# A nanobody against a Clostridium DUF5085 protein

A phenylalanine on a helix is the landmark of this site on a DUF5085 family protein from Clostridium. Around it lie a mix of hydrophobic and polar side chains on the helix, neighbouring loops and strands.

Target: MYTNPKDNLRFSNVVSKKVNFYYKNMEEEVNNFFKSITSKKLSAKGPFFYSINSLPMAEQVEGEFFMPIHEDLIFDLYDLDFHSYYSIENMVSTCIYEDIENNTELAYFNLITYINDNNLYQITPIFHIVSGDSSMRYVFVKIGVTERQKNRDAFK

Starting nanobody: DVQLVESGGGLVQAGGSLRLSCAASGFTISDSWMYWGRQAPGKGREWVSGIVGKRGSTAYASSVKGRFTISRDNAKNTLYLQMNNLKPEDTALYYCVKLEYSYDSSSGEYNNDAYWGQGTQVTVSS

Modelled complex:
């Protein structure tokens, strides 16, 4: 599995919702998020992406759902947050092209192993960018990183 | 304290088999991300095989796939590597690793550390 050592995430006009759900309910939770967008007459631009803060493959998922939209001036988003620009630099990433369900934990393991082996430190949640179309679906898995600080432990 | 103690290495002829063990203490292996690594003389460390999470999903380096099998015994808190059809290029110090990955919601911090065993030597003669 290829690891991109220098990636980023950049989107304009993003709506988001913080979520916490039992992992088997993910499809329902995503559908509810999409319904919130359409009920507010917002035009989804895509791609859909999400972050996970919880331990990978944990039964209770804590994270955030994101959707870039076409609109750039938004009011009355009671249950949604709006980001004019959403950007994360200095990410490590990989791509899952097939068997997404079975290869997701392996992707996490490869990225976390890469981070540890390269003396890096994770500073963002794990992001999943659901790309492609109905004929070919693929997922980018991205983690924001920084270099580990060795001297910090000496003063604490 | 996290401790990892490897055993089961030794001298074996090419085509032979060995089973490595890693006895773990100070944590629950069934909830953990664990892997075997190896280091041959004069080379960098090489990842060999991992077993992750409660589901026990496994992965293998291409050089060992089909020959090596990772497993664990959760009751004994022990990780295993069954090595079959051994080759001289498999000669290395083999060590087990616990990869710690966690998120502290109160601080917003991620913890991504590795705990290493001392290793067990595997030597494959031609």
């Amino acid at each position: 599995m290829y690891t991109n050592p220098k990636d980023n995430l950049r989107f304009s006009n993003v709506v988001s919702k913080k979520v916490n759900f039992y992992y088997k309910n993910m499809e329902e939770e995503v559908n509810n998020f999409f319904k919130s967008i359409t009920s507010k007459k917002l035009s989804a631009k895509g791609p859909f992406f999400y972050s996970i803060n919880s331990l990978p493959m944990a039964e209770q998922v804590e994270g955030e759902f994101f959707m870039p939209i076409h609109e750039d001036l938004i009011f009355d988003l009671y249950d949604l947050d709006f980001h004019s620009y959403y950007s994360i630099e200095n990410m490590v990433s990989t791509c899952i092209y097939e068997d997404i369900e079975n290869n997701t934990e392996l992707a996490y393991f490869n990225l976390i192993t890469y981070i540890n082996d390269n003396n890096l430190y994770q500073i963002t949640p794990i992001f999943h960018i659901v790309s492609g179309d109905s004929s070919m679906r693929y997922v980018f898995v991205k983690i924001g990183v920084t270099e580990r600080q060795k001297n910090r432990d000496a003063f604490k | 304290d996290v401790q990892l103690v490897e055993s089961g290495g030794g001298l074996v002829q090419a085509g032979g088999s060995l089973r490595l063990s890693c006895a773990a203490s100070g944590f629950t292996i069934s909830d953990s991300w664990m892997y075997w690594g190896r280091q041959a003389p004069g080379k960098g460390r090489e990842w060999v095989s991992g077993i992750v999470g409660k589901r026990g999903s496994t992965a293998y380096a291409s050089s060992v796939k089909g020959r090596f099998t990772i497993s664990r015994d959760n009751a004994k808190n022990t990780l295993y590597l069954q090595m079959n059809n051994l080759k001289p290029e498999d000669t290395a110090l083999y060590y087990c690793v616990k990869l710690e990955y966690s998120y502290d919601s109160s601080s917003g911090e991620y913890n991504n550390d590795a705990y290493w065993g001392q290793g067990t030597q595997v030597t494959v003669s031609s």

Every structure here is computed, and every verdict on binding comes from a prediction, not a measurement. Numbering runs sequentially along each chain, without an antibody scheme. Mutations are always in the binder, and each variant is made from and compared with the reference, the best design so far.

## Y110I

Problem: True or false: Y110I would boost the binder's predicted affinity.

Solution: False; predicted affinity goes down. The binder's Tyr110, in CDR3, lies against target residues Gln122 to Pro125 and forms a backbone hydrogen bond with the target's Tyr121. Isoleucine touches the same stretch but loses that bond, and the binder's Asn112 loses one to the target's Asn116. A branched side chain may seat the loop less well than a flat ring.

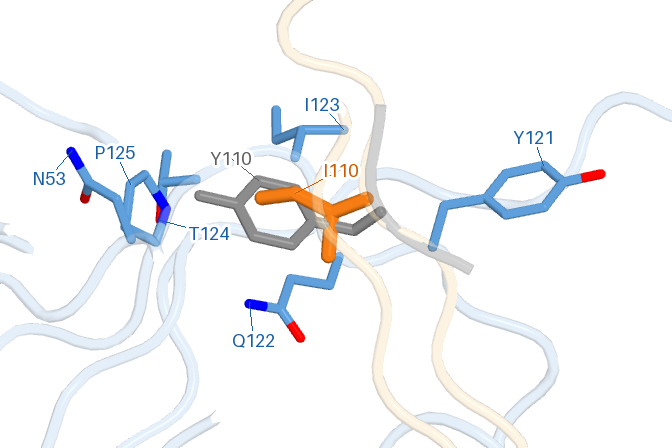
Y110I beside target residues Tyr121 to Pro125, with the old side chain gray, the new one orange and the target blue. Dashes in these pictures mark polar contacts in a single prediction; the text goes by what most predictions agree on, which may be fewer bonds.

## Y110N

Problem: If you tried Y110N, what would you anticipate for modelled binding?

Solution: A predicted decline. Asparagine keeps the backbone bond and adds a hydrogen bond to the target's Gln122, but no longer covers target residues Ile123 to Pro125. Taken with the isoleucine result, this suggests that tyrosine helps by providing both broad packing and a well-placed backbone.

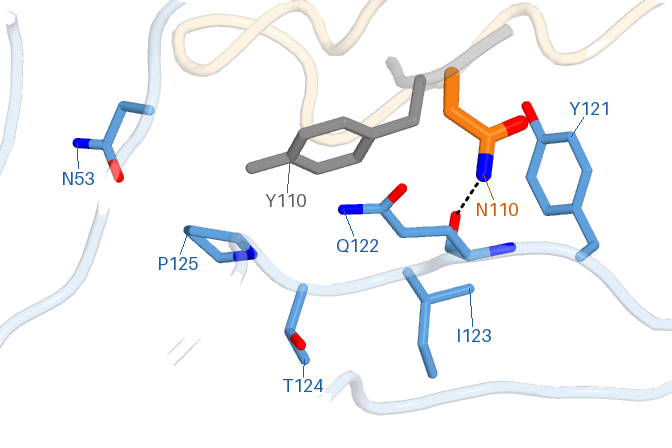
Y110N with target residues Asn53 and Tyr121 to Pro125.

## Y101Q+Y110G

Problem: Does Y101Q+Y110G hurt predicted binding?

Solution: Yes, it does. The binder's Tyr101, also in CDR3, rests on the target's Leu55, Pro56 and Ile112 and hydrogen-bonds to its Gln122. The variant cannot be placed reliably on the target. Removing both rings probably costs hydrophobic contact, though neither mutation can be singled out.

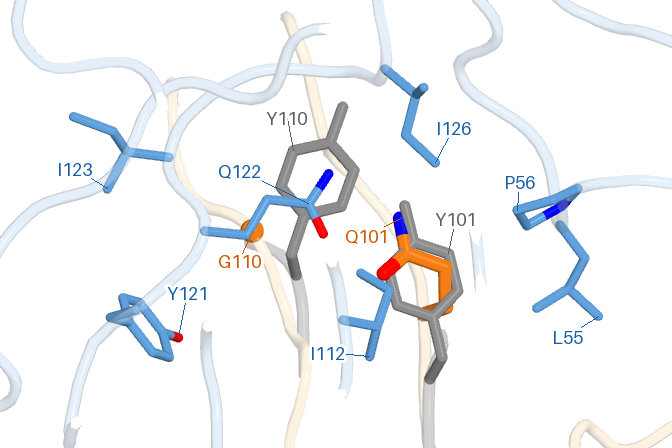
Y101Q+Y110G with target residues including Leu55, Pro56, Ile112 and Gln122.

## S57K

Problem: Is the S57K variant predicted to bind more tightly than the reference?

Solution: No, about as tightly. The binder's Ser57, in CDR2, hydrogen-bonds to the target's Glu105. Lysine instead bonds to the target's Asn103 and lays its long chain against Leu106, apparently an even trade. The starting design remains the reference.

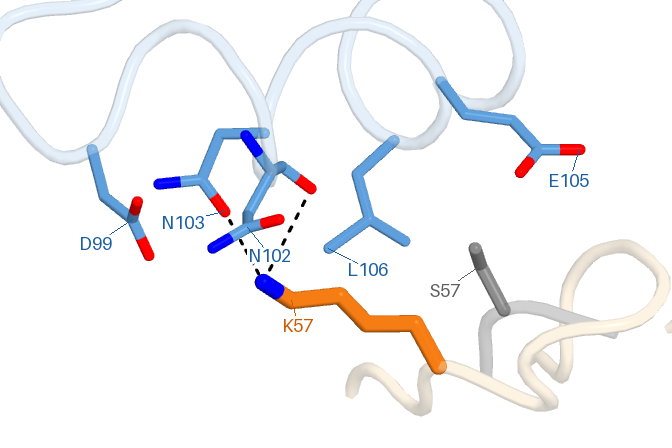
S57K near the target's Asn103, Glu105 and Leu106.

## W33L+R55W

Problem: How does W33L+R55W compare with the reference in predicted affinity?

Solution: It falls short. The binder's Trp33, in CDR1, spans the target's Pro56, Tyr108, Phe109 and Ile112, whereas leucine reaches only Phe109. In CDR2, Arg55 grazes the target's Met57, and the tryptophan replacing it leans on the target's Glu59. The smaller footprint at position 33 is a plausible cause, but the pair leaves that unsettled.

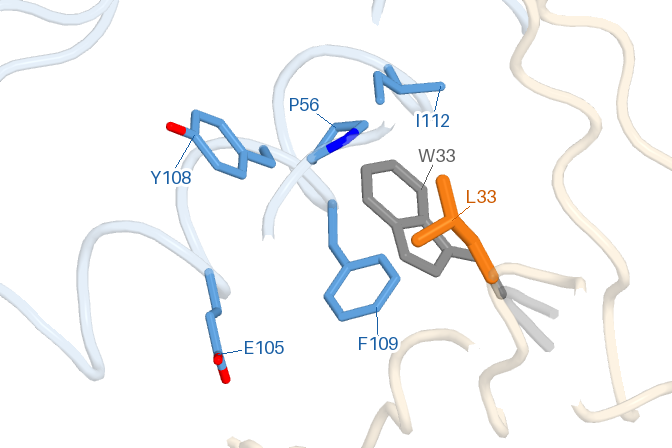
W33L with the target's Pro56, Tyr108, Phe109 and Ile112.

## Y35I

Problem: For Y35I, in which direction does computed binding move?

Solution: It stays essentially level. The binder's Tyr35 touches the target's Phe109, and so does isoleucine, while CDR2 picks up contacts with the target's Met57 and Tyr23. A nonaromatic hydrophobic side chain seems adequate here, but the mutation is not kept.

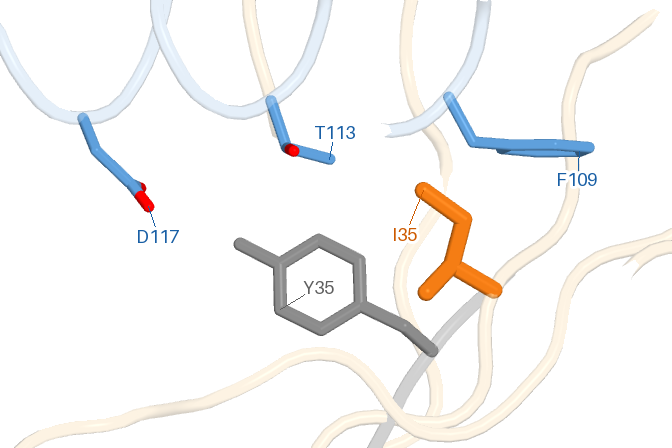
Y35I facing the target's Phe109, Thr113 and Asp117.

## M34R+E109P

Problem: True or false: M34R+E109P would raise predicted affinity.

Solution: False; the prediction goes down. The binder's Met34 only brushes the target's Phe109, and its Glu109 only brushes the target's Tyr121, so lost contacts hardly explain why the variant has no dependable pose. Position 34 usually points into a nanobody's core, where a charge fits poorly, and proline could distort CDR3. Either might be responsible.

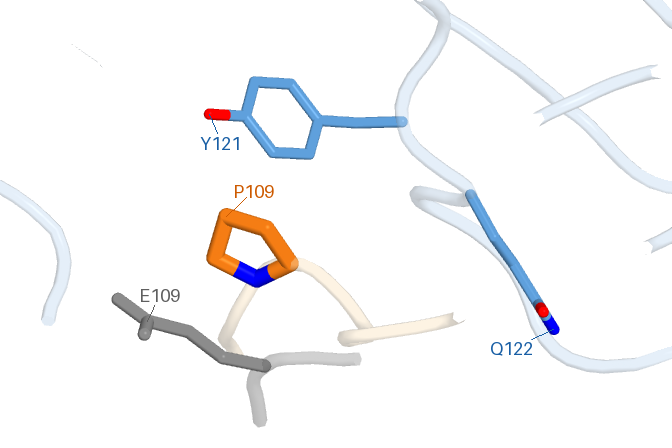
E109P beside the target's Tyr121 and Gln122.

## W33V+Y103N

Problem: What would you expect W33V+Y103N to do to modelled binding?

Solution: A steep predicted decline. Valine is much smaller than the binder's Trp33, and asparagine removes the CDR3 ring that rests on the target's Asn53. No trustworthy pose emerges. Lost aromatic surface is a likely reason, with each mutation's share unknown.

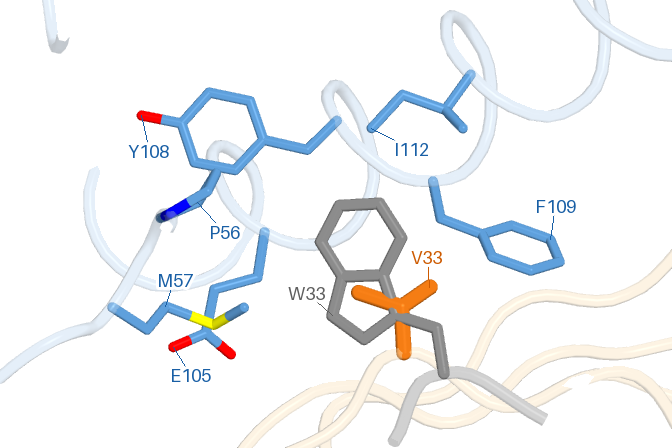
W33V with the target's Pro56, Glu105, Tyr108, Phe109 and Ile112.

## S57L+S102R

Problem: Does S57L+S102R harm the binder's predicted binding?

Solution: No, it helps. Leucine gives up serine's hydrogen bond to the target's Glu105 and settles against its Leu106, a natural hydrophobic partner. In CDR3, Ser102 has no consistent contact, and arginine merely skims the target's Leu55. The binder also gains hydrogen bonds from Tyr35 to the target's Asp117 and from Arg55 to the target's Asn102.

Lysine at position 57 also reaches Leu106 without a predicted gain, so that contact may not be the whole explanation. The credit belongs to the pair, and both mutations enter the new reference.

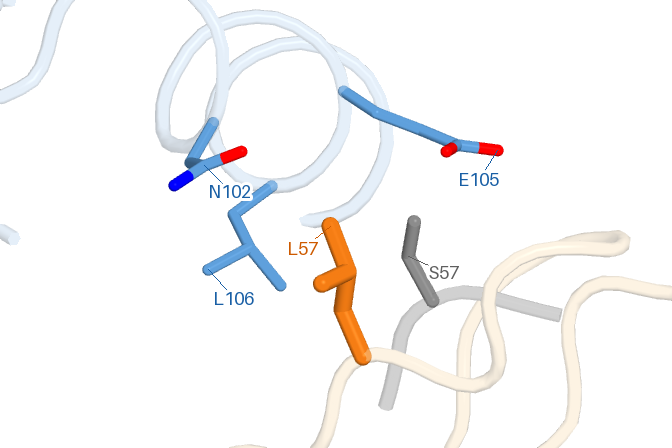
S57L near the target's Asn102, Glu105 and Leu106.

## L99P

Problem: Is the L99P variant expected to bind more tightly than the new reference?

Solution: No, far less tightly. The binder's Leu99, at the base of CDR3, sits against the target's Phe109, Thr113 and Asn116. With proline, the placement of the binder becomes uncertain. Proline has less reach and lacks a backbone NH, so it may disturb both the packing and the loop.

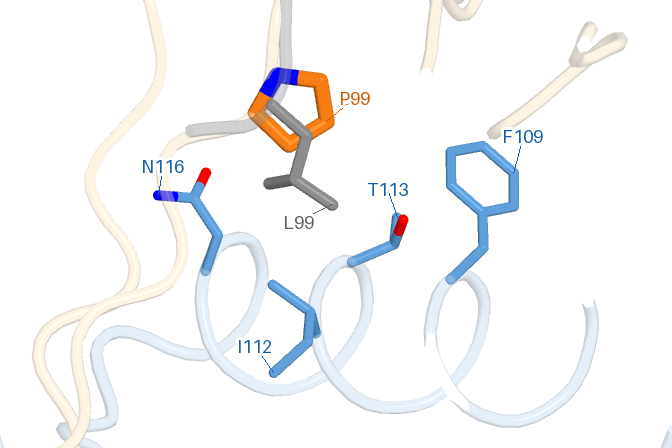
L99P, with the variant laid onto the earlier pose, by the target's Phe109, Ile112, Thr113 and Asn116.

## L57Y+Y103N

Problem: Where does L57Y+Y103N stand against the reference in predicted affinity?

Solution: Far below it. Tyrosine replaces the binder leucine touching the target's Leu106, asparagine replaces the ring on the target's Asn53, and no reliable pose results. Both variants containing Y103N fare badly, which casts suspicion on it, but each carries another mutation.

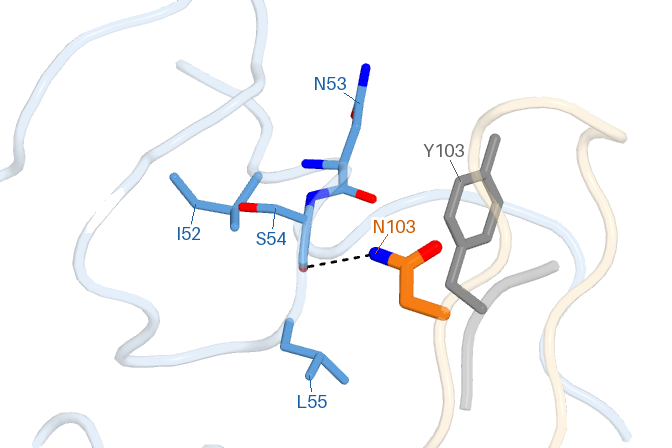
Y103N beside target residues Ile52 to Leu55.

## Y101D

Problem: Which way does Y101D move computed binding?

Solution: Sharply downward. The binder's Tyr101 lies among the target's Leu55, Pro56, Ile112 and Ile126 while bonding to Gln122. The aspartate variant has no convincing pose. This hydrophobic patch probably needs a large ring rather than a short, charged side chain, which also fits the earlier glutamine variant.

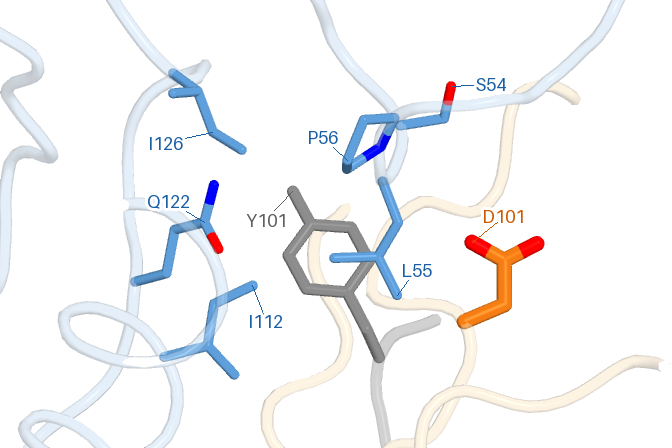
Y101D among the target's Leu55, Pro56, Ile112, Gln122 and Ile126.

## Y110Q+A114L

Problem: True or false: Y110Q+A114L would improve predicted affinity.

Solution: False; predicted affinity drops steeply. Glutamine retains only the target's Gln122 among the partners of the binder's Tyr110, losing the backbone bond too. Leucine at CDR3 position 114 presses on the target's Asn116 and Phe155, where alanine hardly reaches Asn116. The binder shifts, and its Leu99 leaves the target's Phe109. The lost ring, the added bulk or both could cause that movement.

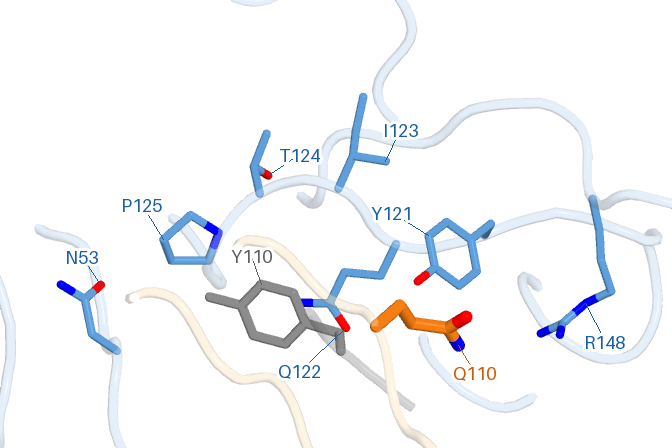
Y110Q with target residues Tyr121 to Pro125 and Arg148.

## W33P

Problem: What change in modelled binding would you anticipate from W33P?

Solution: A predicted decline. In this reference, the binder's Trp33 adds a hydrogen bond to the target's Glu105 to its broad packing. Proline makes no lasting contact. The binder moves, and its Tyr35 trades the target's Asp117 for Glu105. The tryptophan appears to help hold the pose.

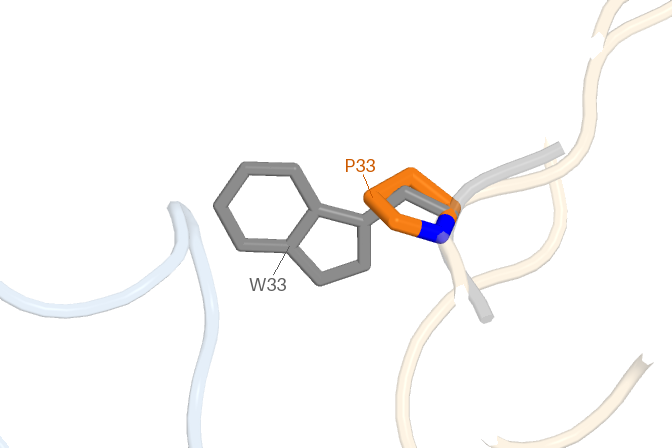
W33P, with the earlier binder laid onto the variant's pose and no target residues drawn.

## D113Y

Problem: Does D113Y weaken predicted binding?

Solution: No, it strengthens it. The binder's Asp113, in CDR3, forms a salt bridge with the target's Arg148. Tyrosine gives that up and lies against the target's Lys156, while the binder's Asn112 loses its backbone bond to the target's Asn116. The contacts alone do not clearly explain the gain. An exposed salt bridge may be worth less than a ring against lysine's hydrocarbon chain. D113Y joins S57L+S102R in the reference.

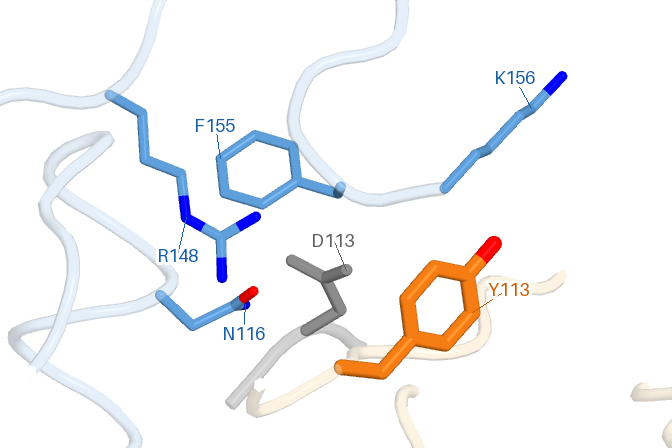
D113Y near the target's Arg148, Phe155 and Lys156.

## L99P with Tyr113 in place

Problem: Is L99P predicted to tighten binding when made in this reference?

Solution: No, it loosens it greatly. The binder's Leu99 now fits against the target's Phe109, Ile112, Thr113 and Asn116. Proline loses Ile112 and scarcely reaches the others, supporting the idea that this position needs a longer hydrophobic side chain.

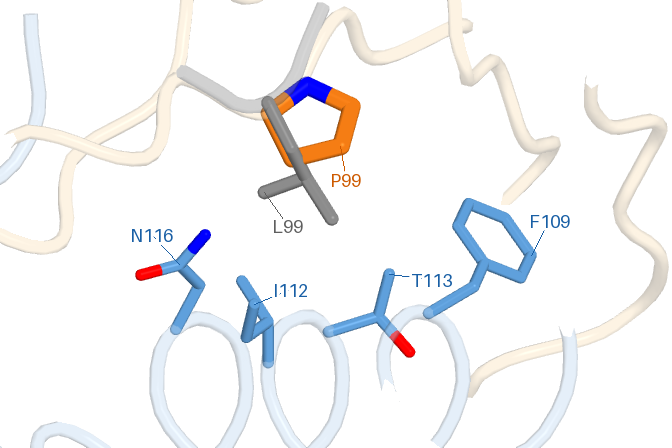
L99P facing the target's Phe109, Ile112, Thr113 and Asn116.

## W33Y

Problem: How does W33Y compare with the reference in predicted affinity?

Solution: It falls far short. Tyrosine keeps the target's Phe109 but loses Pro56, Tyr108, Ile112 and the hydrogen bond to Glu105. Being aromatic is apparently not enough. Tryptophan's larger double ring and its NH seem to fit in a way that none of the tested replacements does.

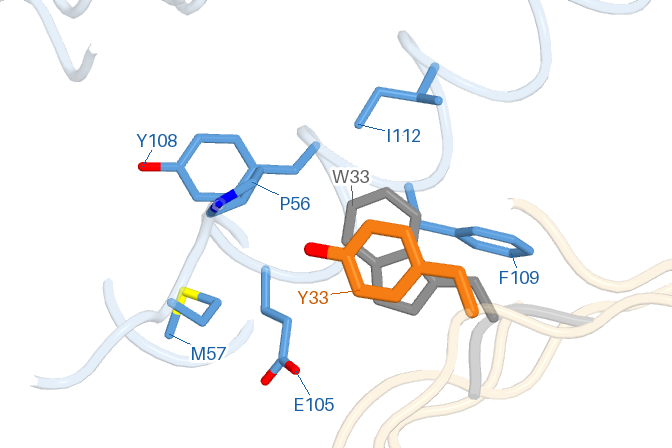
W33Y with the target's Pro56, Glu105, Tyr108, Phe109 and Ile112.

## The final design

The best design carries S57L+S102R+D113Y. It is predicted to bind far better than the start, with moderate confidence in the modelled interface.

Final nanobody: DVQLVESGGGLVQAGGSLRLSCAASGFTISDSWMYWGRQAPGKGREWVSGIVGKRGLTAYASSVKGRFTISRDNAKNTLYLQMNNLKPEDTALYYCVKLEYRYDSSSGEYNNYAYWGQGTQVTVSS

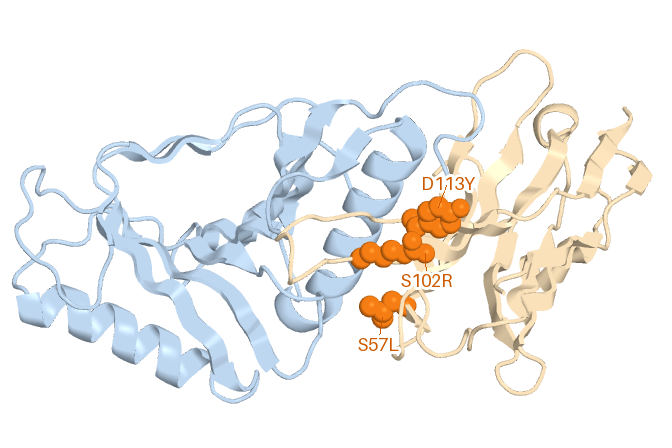
The final complex, with the target pale blue, the binder pale orange and the mutated side chains as orange spheres.

## What this target wants

The predictions favor hydrophobic cover around the target's Phe109 and Ile112, supplied by tryptophan at binder position 33 and leucine at 99, with the binder's Tyr35, Trp47 and Val52 alongside. They also favor tyrosine at binder position 101, for the target's Leu55 and Pro56 patch, and at 110, for the stretch beginning at the target's Tyr121. Keeping the binder's Tyr103 looks prudent, although it is never tested alone.

There is more freedom elsewhere in the binder. Position 35 tolerates isoleucine in the starting design, and tyrosine is favored over aspartate at 113. Leu57 and Arg102 are favored as a pair, though neither is a prominent contact in the final model.

The predictions argue against shrinking the main aromatic side chains, putting a negative charge at binder position 101, or placing proline at 33 or 99.